The target is a protein from Chloroflexota annotated as a glutathione S-transferase, and the sequence used here may represent only one domain of it. Its binding site combines helical segments, strands and the loops between them, and presents both nonpolar and charged side chains.

Target sequence: MGEYRPASLAVEGFIHASLPGQVLGVANRFYAGRQDLLLLWIDPQRLRPTIRYELADGDLFPHLYGALNLEAVLAVVSFQPDADGIFRRLPPGA

Starting antibody Fv: VH: EVQLQQSGAELVKAGASVKLSCPASGLTDTSYNMHWVKQRPEQGLEWIGRINISKGDTKFDPKFQGKATITADTSSNTAYLQLSSLTSEDTAVYYCARRYHIHFDYWGQGTTLTVSS VL: DIQMTQSSSSFSVSLGDRVTITCKATEDIEFYLAWYQQKPGSAPRLLISGASVLYTGVPSRFSGSGSGKDYTLSITSLQTEDVATYYCQQIYKLPFTFGGGTKLEIK

This is the structural model for those sequences.
Amino acid sequence: MGEYRPASLAVEGFIHASLPGQVLGVANRFYAGRQDLLLLWIDPQRLRPTIRYELADGDLFPHLYGALNLEAVLAVVSFQPDADGIFRRLPPGA
Amino acid sequence: EVQLQQSGAELVKAGASVKLSCPASGLTDTSYNMHWVKQRPEQGLEWIGRINISKGDTKFDPKFQGKATITADTSSNTAYLQLSSLTSEDTAVYYCARRYHIHFDYWGQGTTLTVSS
Amino acid sequence: DIQMTQSSSSFSVSLGDRVTITCKATEDIEFYLAWYQQKPGSAPRLLISGASVLYTGVPSRFSGSGSGKDYTLSITSLQTEDVATYYCQQIYKLPFTFGGGTKLEIK
């Protein structure tokens, strides 16, 4: 069974996820300037781990309490900032 | 404004236990980890462990297993560090620090613990 | 456990200098590296997370770089208020571990 276990699952106890409208804010807050990001589009109906929407920095963010099962991943796309290191657009498929 | 206002300095005899508190004010988030860090001049900064505020689960550096207990009271937004069987090696400044994602962004001012023989 | 080594325990510096502090991990920590500033009597202050992401309110003369096992904090145009001890920390795997610290002193 394919699954994804990022460092945050082991060290924080959950996986950080975002709704489409939250992605650019999160990318700029935690990943500004990174050229190597992939954006995983996830179908919440296919997720096995519990999703909790929890208040952080004034907004409700989805946190996955368990490994991300790969059957829930609909697409994987490259996610690039503009030349100045700022993320301003979601890639197609948002 | 977010403040972690740690409890005051403690002078405690060897062999006893102590419970340090870290009340958080101005922090409305319901999901984050609270961490505890020990600092001694000769040993630098040492991570002790953390508690997930929303779930209550804990993780520890193996060196502090059996020495340290971390708890939280969500109604008062306070985390606690209990240290048992105190020795002179426990004399240090203890910090609480809030982590969310990659940021350890809020730190308490530190509590000085002195263990006397 | 992942060990973090800072190459120097202290630097003697002059105001206006460019200062570079290095931090080496015993294994790849995949950019999960933070830098802190600490002044006597105070808690550590977050400067940089994710190896290169400047935290809110931190002056732009601070910058971070590196990958894999090797990471660097740079301070351009050193100011009086930058005299402090600087720590790196890996936040990739438990237990989290800190470098030994680098104290900046004015010559």

All structures and effects on binding described here are computed, and none has been measured. Numbering is sequential along each chain. Antibody residues carry the prefix VH or VL, and residues without a prefix belong to the target.

In the starting model, VH CDR-H1 lies along the target segment from E54 to D57, with CDR-H2 near Y65 and the backbone of V11 and E12. CDR-H3 meets a ring-rich surface formed by H16, F30, Y31 and H63, while VL touches A7, V11, Y31 and R34. Each variant is made from, and compared with, the template, meaning the best design up to that point.

VL L94->W, in CDR-L3, is predicted to destabilize the complex. Tryptophan rests against V11 just as leucine does, but VH N33 loses its packing and hydrogen bond with E12, and VH S54 loses its bond to E54. The bulky indole may shift the antibody enough to disturb these contacts without finding a new partner of its own.

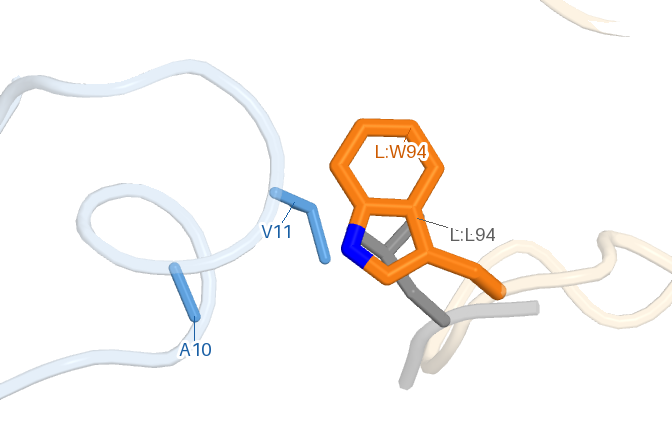
VL L94->W beside target A10 and V11, with the old side chain in gray, the new one in orange and target residues in blue. Only one of the repeated predictions is pictured each time, with dashes for its possible hydrogen bonds; the text follows the consensus of the predictions, so the two can differ.

VH R50->E, in CDR-H2, is predicted to destabilize the complex strongly. Arginine donates a hydrogen bond to the backbone of V11, whereas the glutamate variant cannot be placed reliably on the target. A carboxylate cannot serve as that donor, and its negative charge is probably unwelcome near E12.

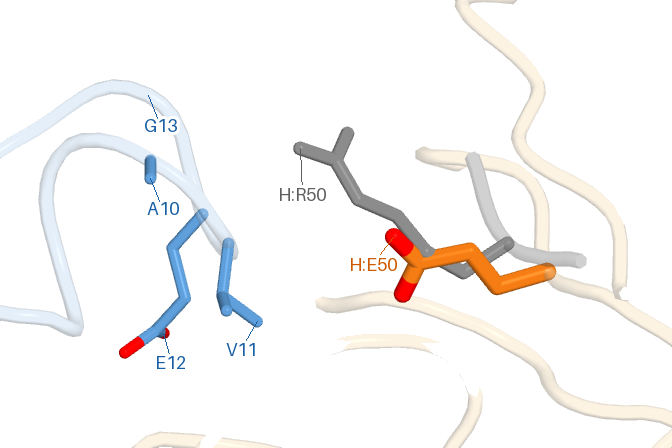
VH R50->E with target A10, V11, E12 and G13.

For VL F96->Y, in CDR-L3, the prediction is a less stable complex. Phenylalanine lies against V11, and with tyrosine the binding mode becomes uncertain. The only addition is a hydroxyl, which suggests that this nonpolar spot has little room for extra length or polarity.

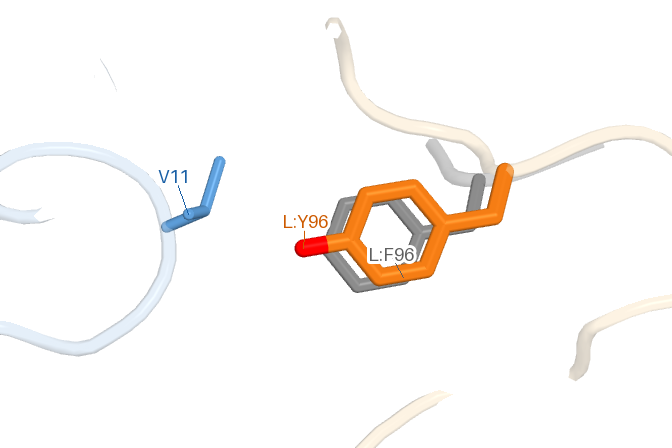
VL F96->Y next to target V11.

VL F96->W is expected to destabilize the complex severely. Again no dependable model emerges, so the fate of the V11 contact is unknown. Tryptophan is larger than tyrosine and fares worse, consistent with crowding at this position.

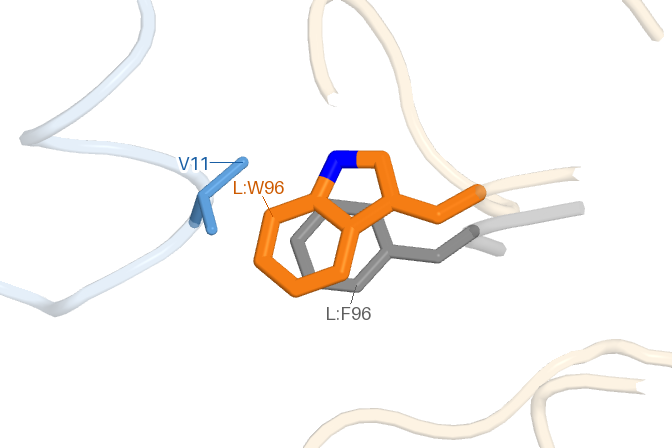
VL F96->W and target V11.

With VH Y100->L, in CDR-H3, predicted stability falls sharply. The tyrosine nestles among H16, F30, A56 and H63 and hydrogen bonds to both histidines, while the leucine variant has no well-defined placement. Leucine remains hydrophobic but has neither a flat ring nor a hydroxyl, so greasiness alone appears insufficient here.

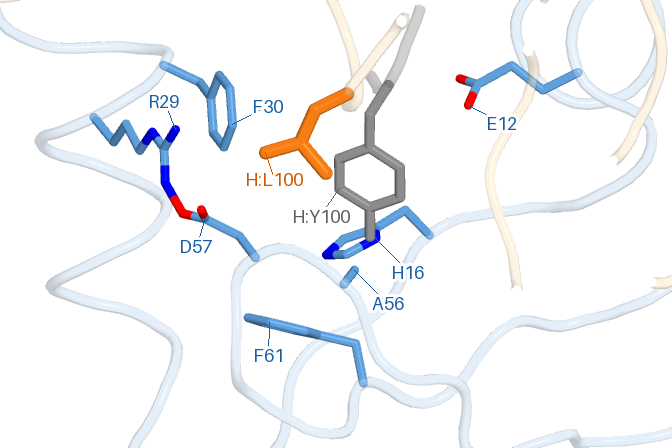
VH Y100->L among target E12, H16, R29, F30, A56, D57 and F61.

VH D29->S, in CDR-H1, is predicted to stabilize the complex. Aspartate touches L55 and A56 and bonds to the backbone of D57, but sits close to the like-charged D57 side chain. Serine keeps the A56 contact and the backbone bond, and also hydrogen bonds to that side chain. Nearby, VH T28 gains main-chain bonds with D57 and G58, although the VH T30 side chain releases the L55 backbone. Exchanging repulsion for a hydrogen bond plausibly lets the loop settle against the target. This variant becomes the template.

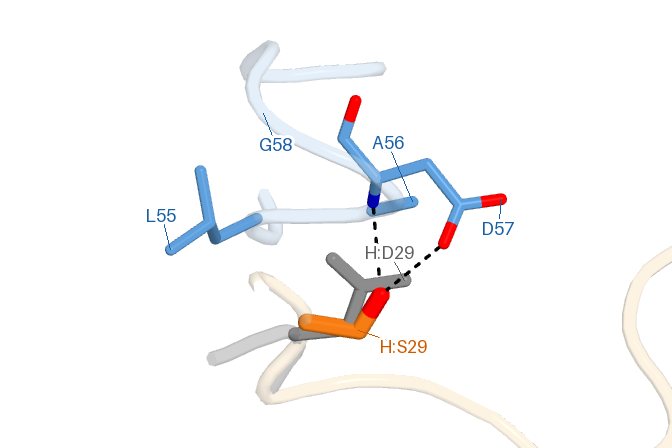
VH D29->S alongside target L55, A56, D57 and G58.

VL Y92->M, in CDR-L3, leaves predicted stability essentially unchanged. Tyrosine packs against A7, whereas methionine only grazes A7 and V11, and VH R99 loses its contact with E12. The ring at VL 92 therefore seems to contribute little that is specific. The template is retained.

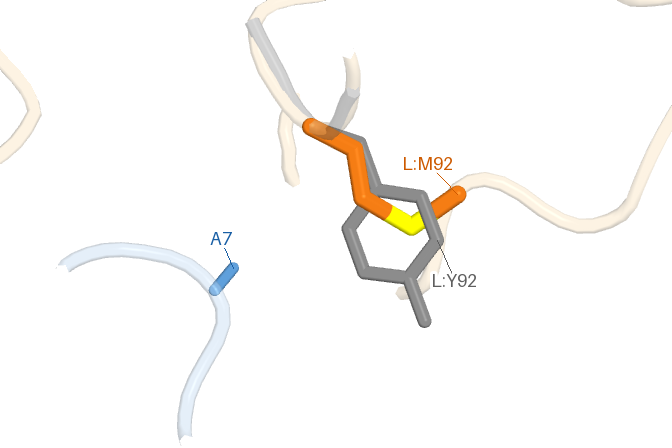
VL Y92->M near target A7.

The complex is predicted to be stabilized by VH S31->G, in CDR-H1. In the template, serine hydrogen bonds to E54 and H63, rests on E54 and makes a main-chain bond with L55. Glycine keeps only the main-chain bond, so the contacts do not explain the gain. Removing the side chain may allow a closer or less strained fit along the target strand. The mutation is carried forward together with VH S29.

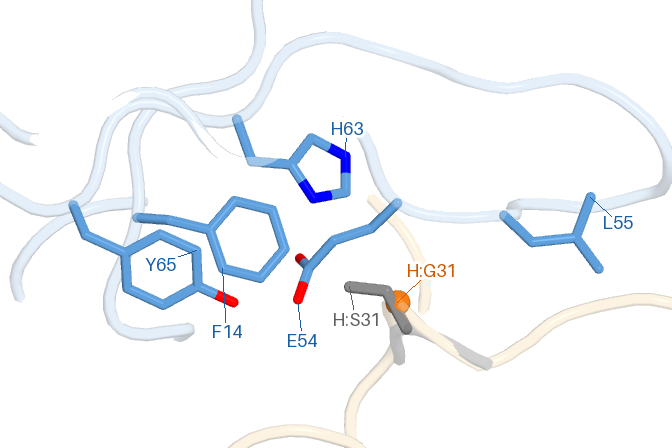
VH S31->G facing target F14, E54, L55, H63 and Y65.

VL F96->L is predicted to stabilize the complex. Leucine makes only glancing contact with V11, less than phenylalanine does, so tighter packing on the target is not the explanation. Taken with the tyrosine and tryptophan variants, the result suggests a confined space in which a smaller nonpolar side chain lets the surrounding loops sit better. VL L96 joins the template.

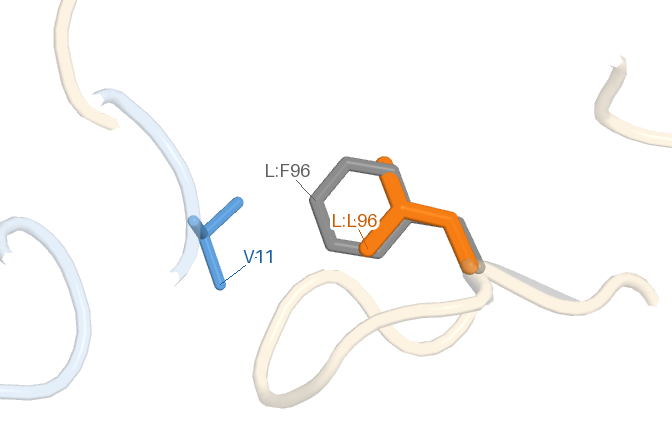
VL F96->L adjacent to target V11.

VH S29->L brings a large predicted loss of stability. Serine touches A56 and bonds to D57, but leucine has no persistent contact with the target. VH T30 and VH G31 both lose their main-chain bonds with L55. VH Y32 now reaches A56 and D57, VH N52 bonds to the E12 backbone, and VH D105 is no longer near the like charge of D57, yet these changes do not compensate. A bulky side chain unable to hydrogen bond apparently pushes CDR-H1 out of register with the strand.

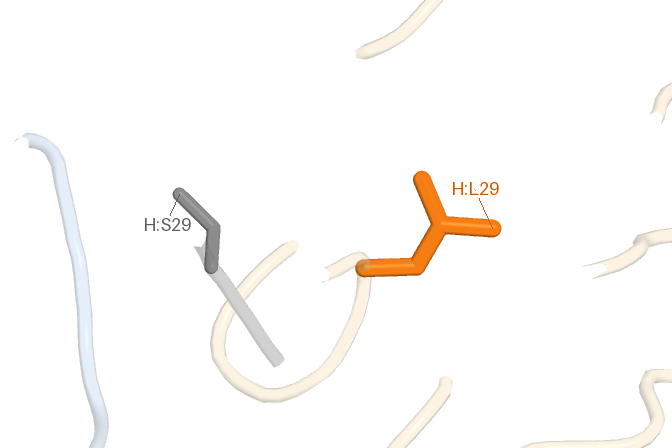
VH S29->L, with the template antibody superposed on the variant's pose.

VH I102->L, in CDR-H3, has no appreciable effect on predicted stability. Both isomers lie against F30, and leucine also reaches Y31. This aromatic surface seems to accept either aliphatic shape, and the template keeps isoleucine.

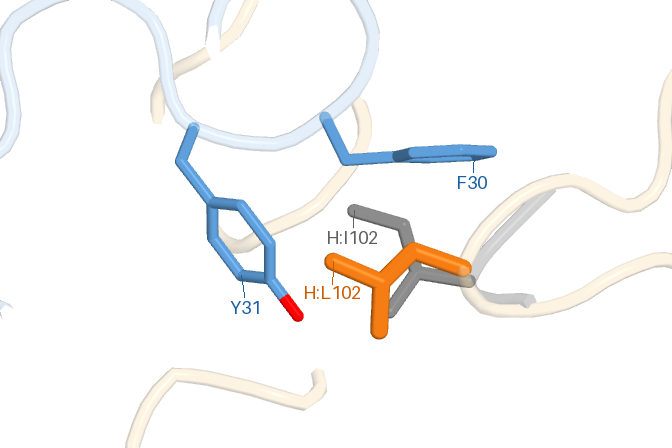
VH I102->L against target F30 and Y31.

VH Y100->E is predicted to destabilize the complex. The packing against H16, F30, A56 and H63 disappears, as does the hydrogen bond to H63, and the new carboxylate lies near D57. VH H101 also loses its backbone bond to E12. In return VH R99 forms a salt bridge with E12, VH T28 touches D57 and the VH T30 side chain bonds to the L55 backbone. Charge repulsion may contribute, but neutral leucine also scores below its own template, so the missing tyrosine is the likelier common cause.

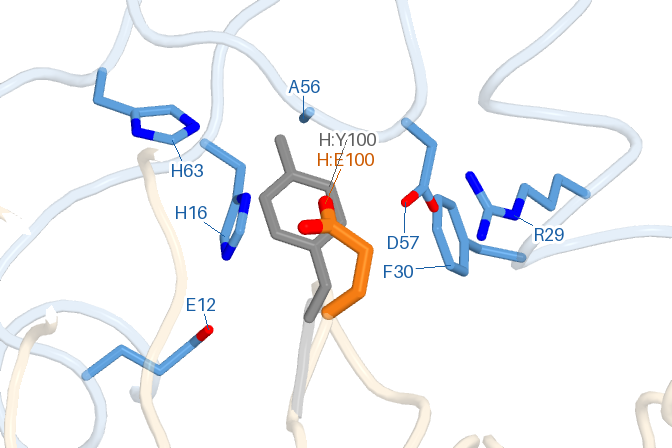
VH Y100->E surrounded by target E12, H16, R29, F30, A56, D57 and H63.

VL F31->Y, in CDR-L1, is predicted neither to stabilize nor to destabilize the complex noticeably. Either ring packs against R34, and the added hydroxyl finds no partner on the target. It may simply face solvent, and the mutation is not adopted.

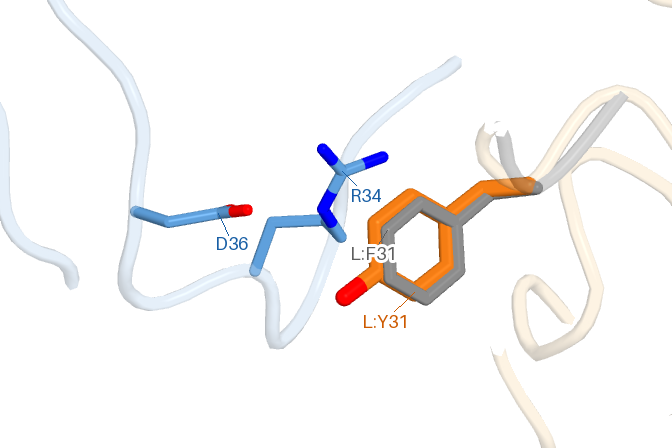
VL F31->Y close to target R34 and D36.

A less stable complex is predicted for VH S54->K, in CDR-H2. Serine hydrogen bonds to E54, whereas lysine only brushes it and forms no salt bridge despite the opposite charge. The long side chain probably overshoots a partner that serine reaches directly, and it adds positive charge where VH K55 already lies near R52.

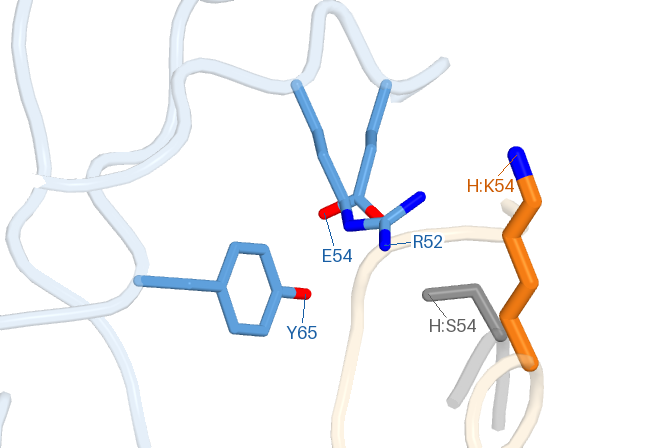
VH S54->K with target R52, E54 and Y65.

VH G31->P is predicted to destabilize the complex greatly. Proline packs against F14, E54 and H63, and VH Y100 gains contact with F14, but the main-chain bond from VH 31 to L55 is gone. Also lost are the bonds from VH N52 to Y65 and from VH S54 to E54, and the salt bridge between VH D105 and R29. Proline has no amide hydrogen and restricts the backbone, so it probably disrupts the pairing with the strand that glycine permits.

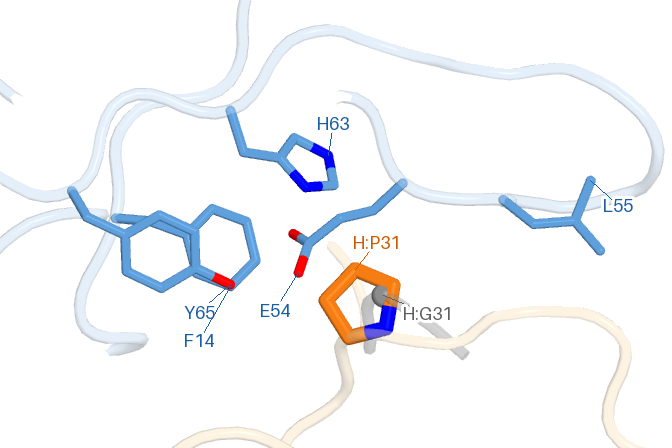
VH G31->P opposite target F14, E54, L55, H63 and Y65.

The best design overall carries VH D29->S + VH S31->G + VL F96->L. It is predicted to form a far more stable complex than the starting antibody, and its interface is modelled with confidence.

Final sequence: VH: EVQLQQSGAELVKAGASVKLSCPASGLTSTGYNMHWVKQRPEQGLEWIGRINISKGDTKFDPKFQGKATITADTSSNTAYLQLSSLTSEDTAVYYCARRYHIHFDYWGQGTTLTVSS VL: DIQMTQSSSSFSVSLGDRVTITCKATEDIEFYLAWYQQKPGSAPRLLISGASVLYTGVPSRFSGSGSGKDYTLSITSLQTEDVATYYCQQIYKLPLTFGGGTKLEIK

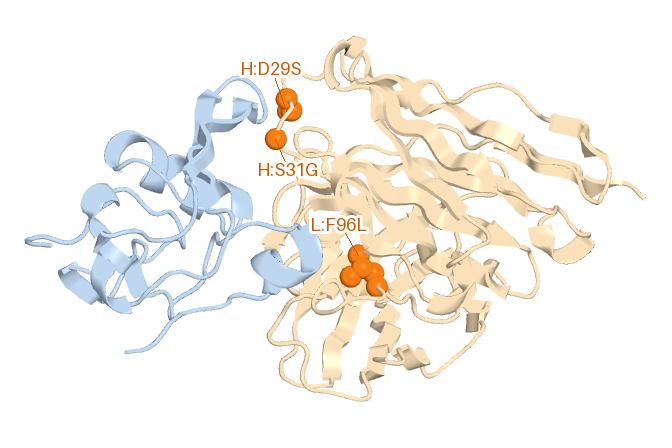
The whole final complex, with the target in pale blue, the antibody in pale orange and side chains that differ from the start as orange spheres.

For this target, the predictions favor a CDR-H1 whose main chain, from VH 28 to VH 31, pairs with L55, D57 and G58. That calls for a small, neutral hydrogen-bond donor at VH 29 and glycine at VH 31, avoiding acid or bulk at the former and proline at the latter. They also favor tyrosine at VH 100 among H16, F30, A56 and H63, arginine at VH 50 for the V11 backbone, and a short polar side chain at VH 54 for E54. Around V11, leucine is preferred at both VL 94 and VL 96, and large rings are best avoided. VL 31, VL 92 and VH 102 tolerate the aromatic or aliphatic replacements tested. The salt bridges from VH R98 to D57 and VH D105 to R29, and the contacts of VH H101, appear in the final model but are not tested by mutation. Throughout, the predictions reward side chains that leave the backbone hydrogen bonds intact more than those that merely add contact.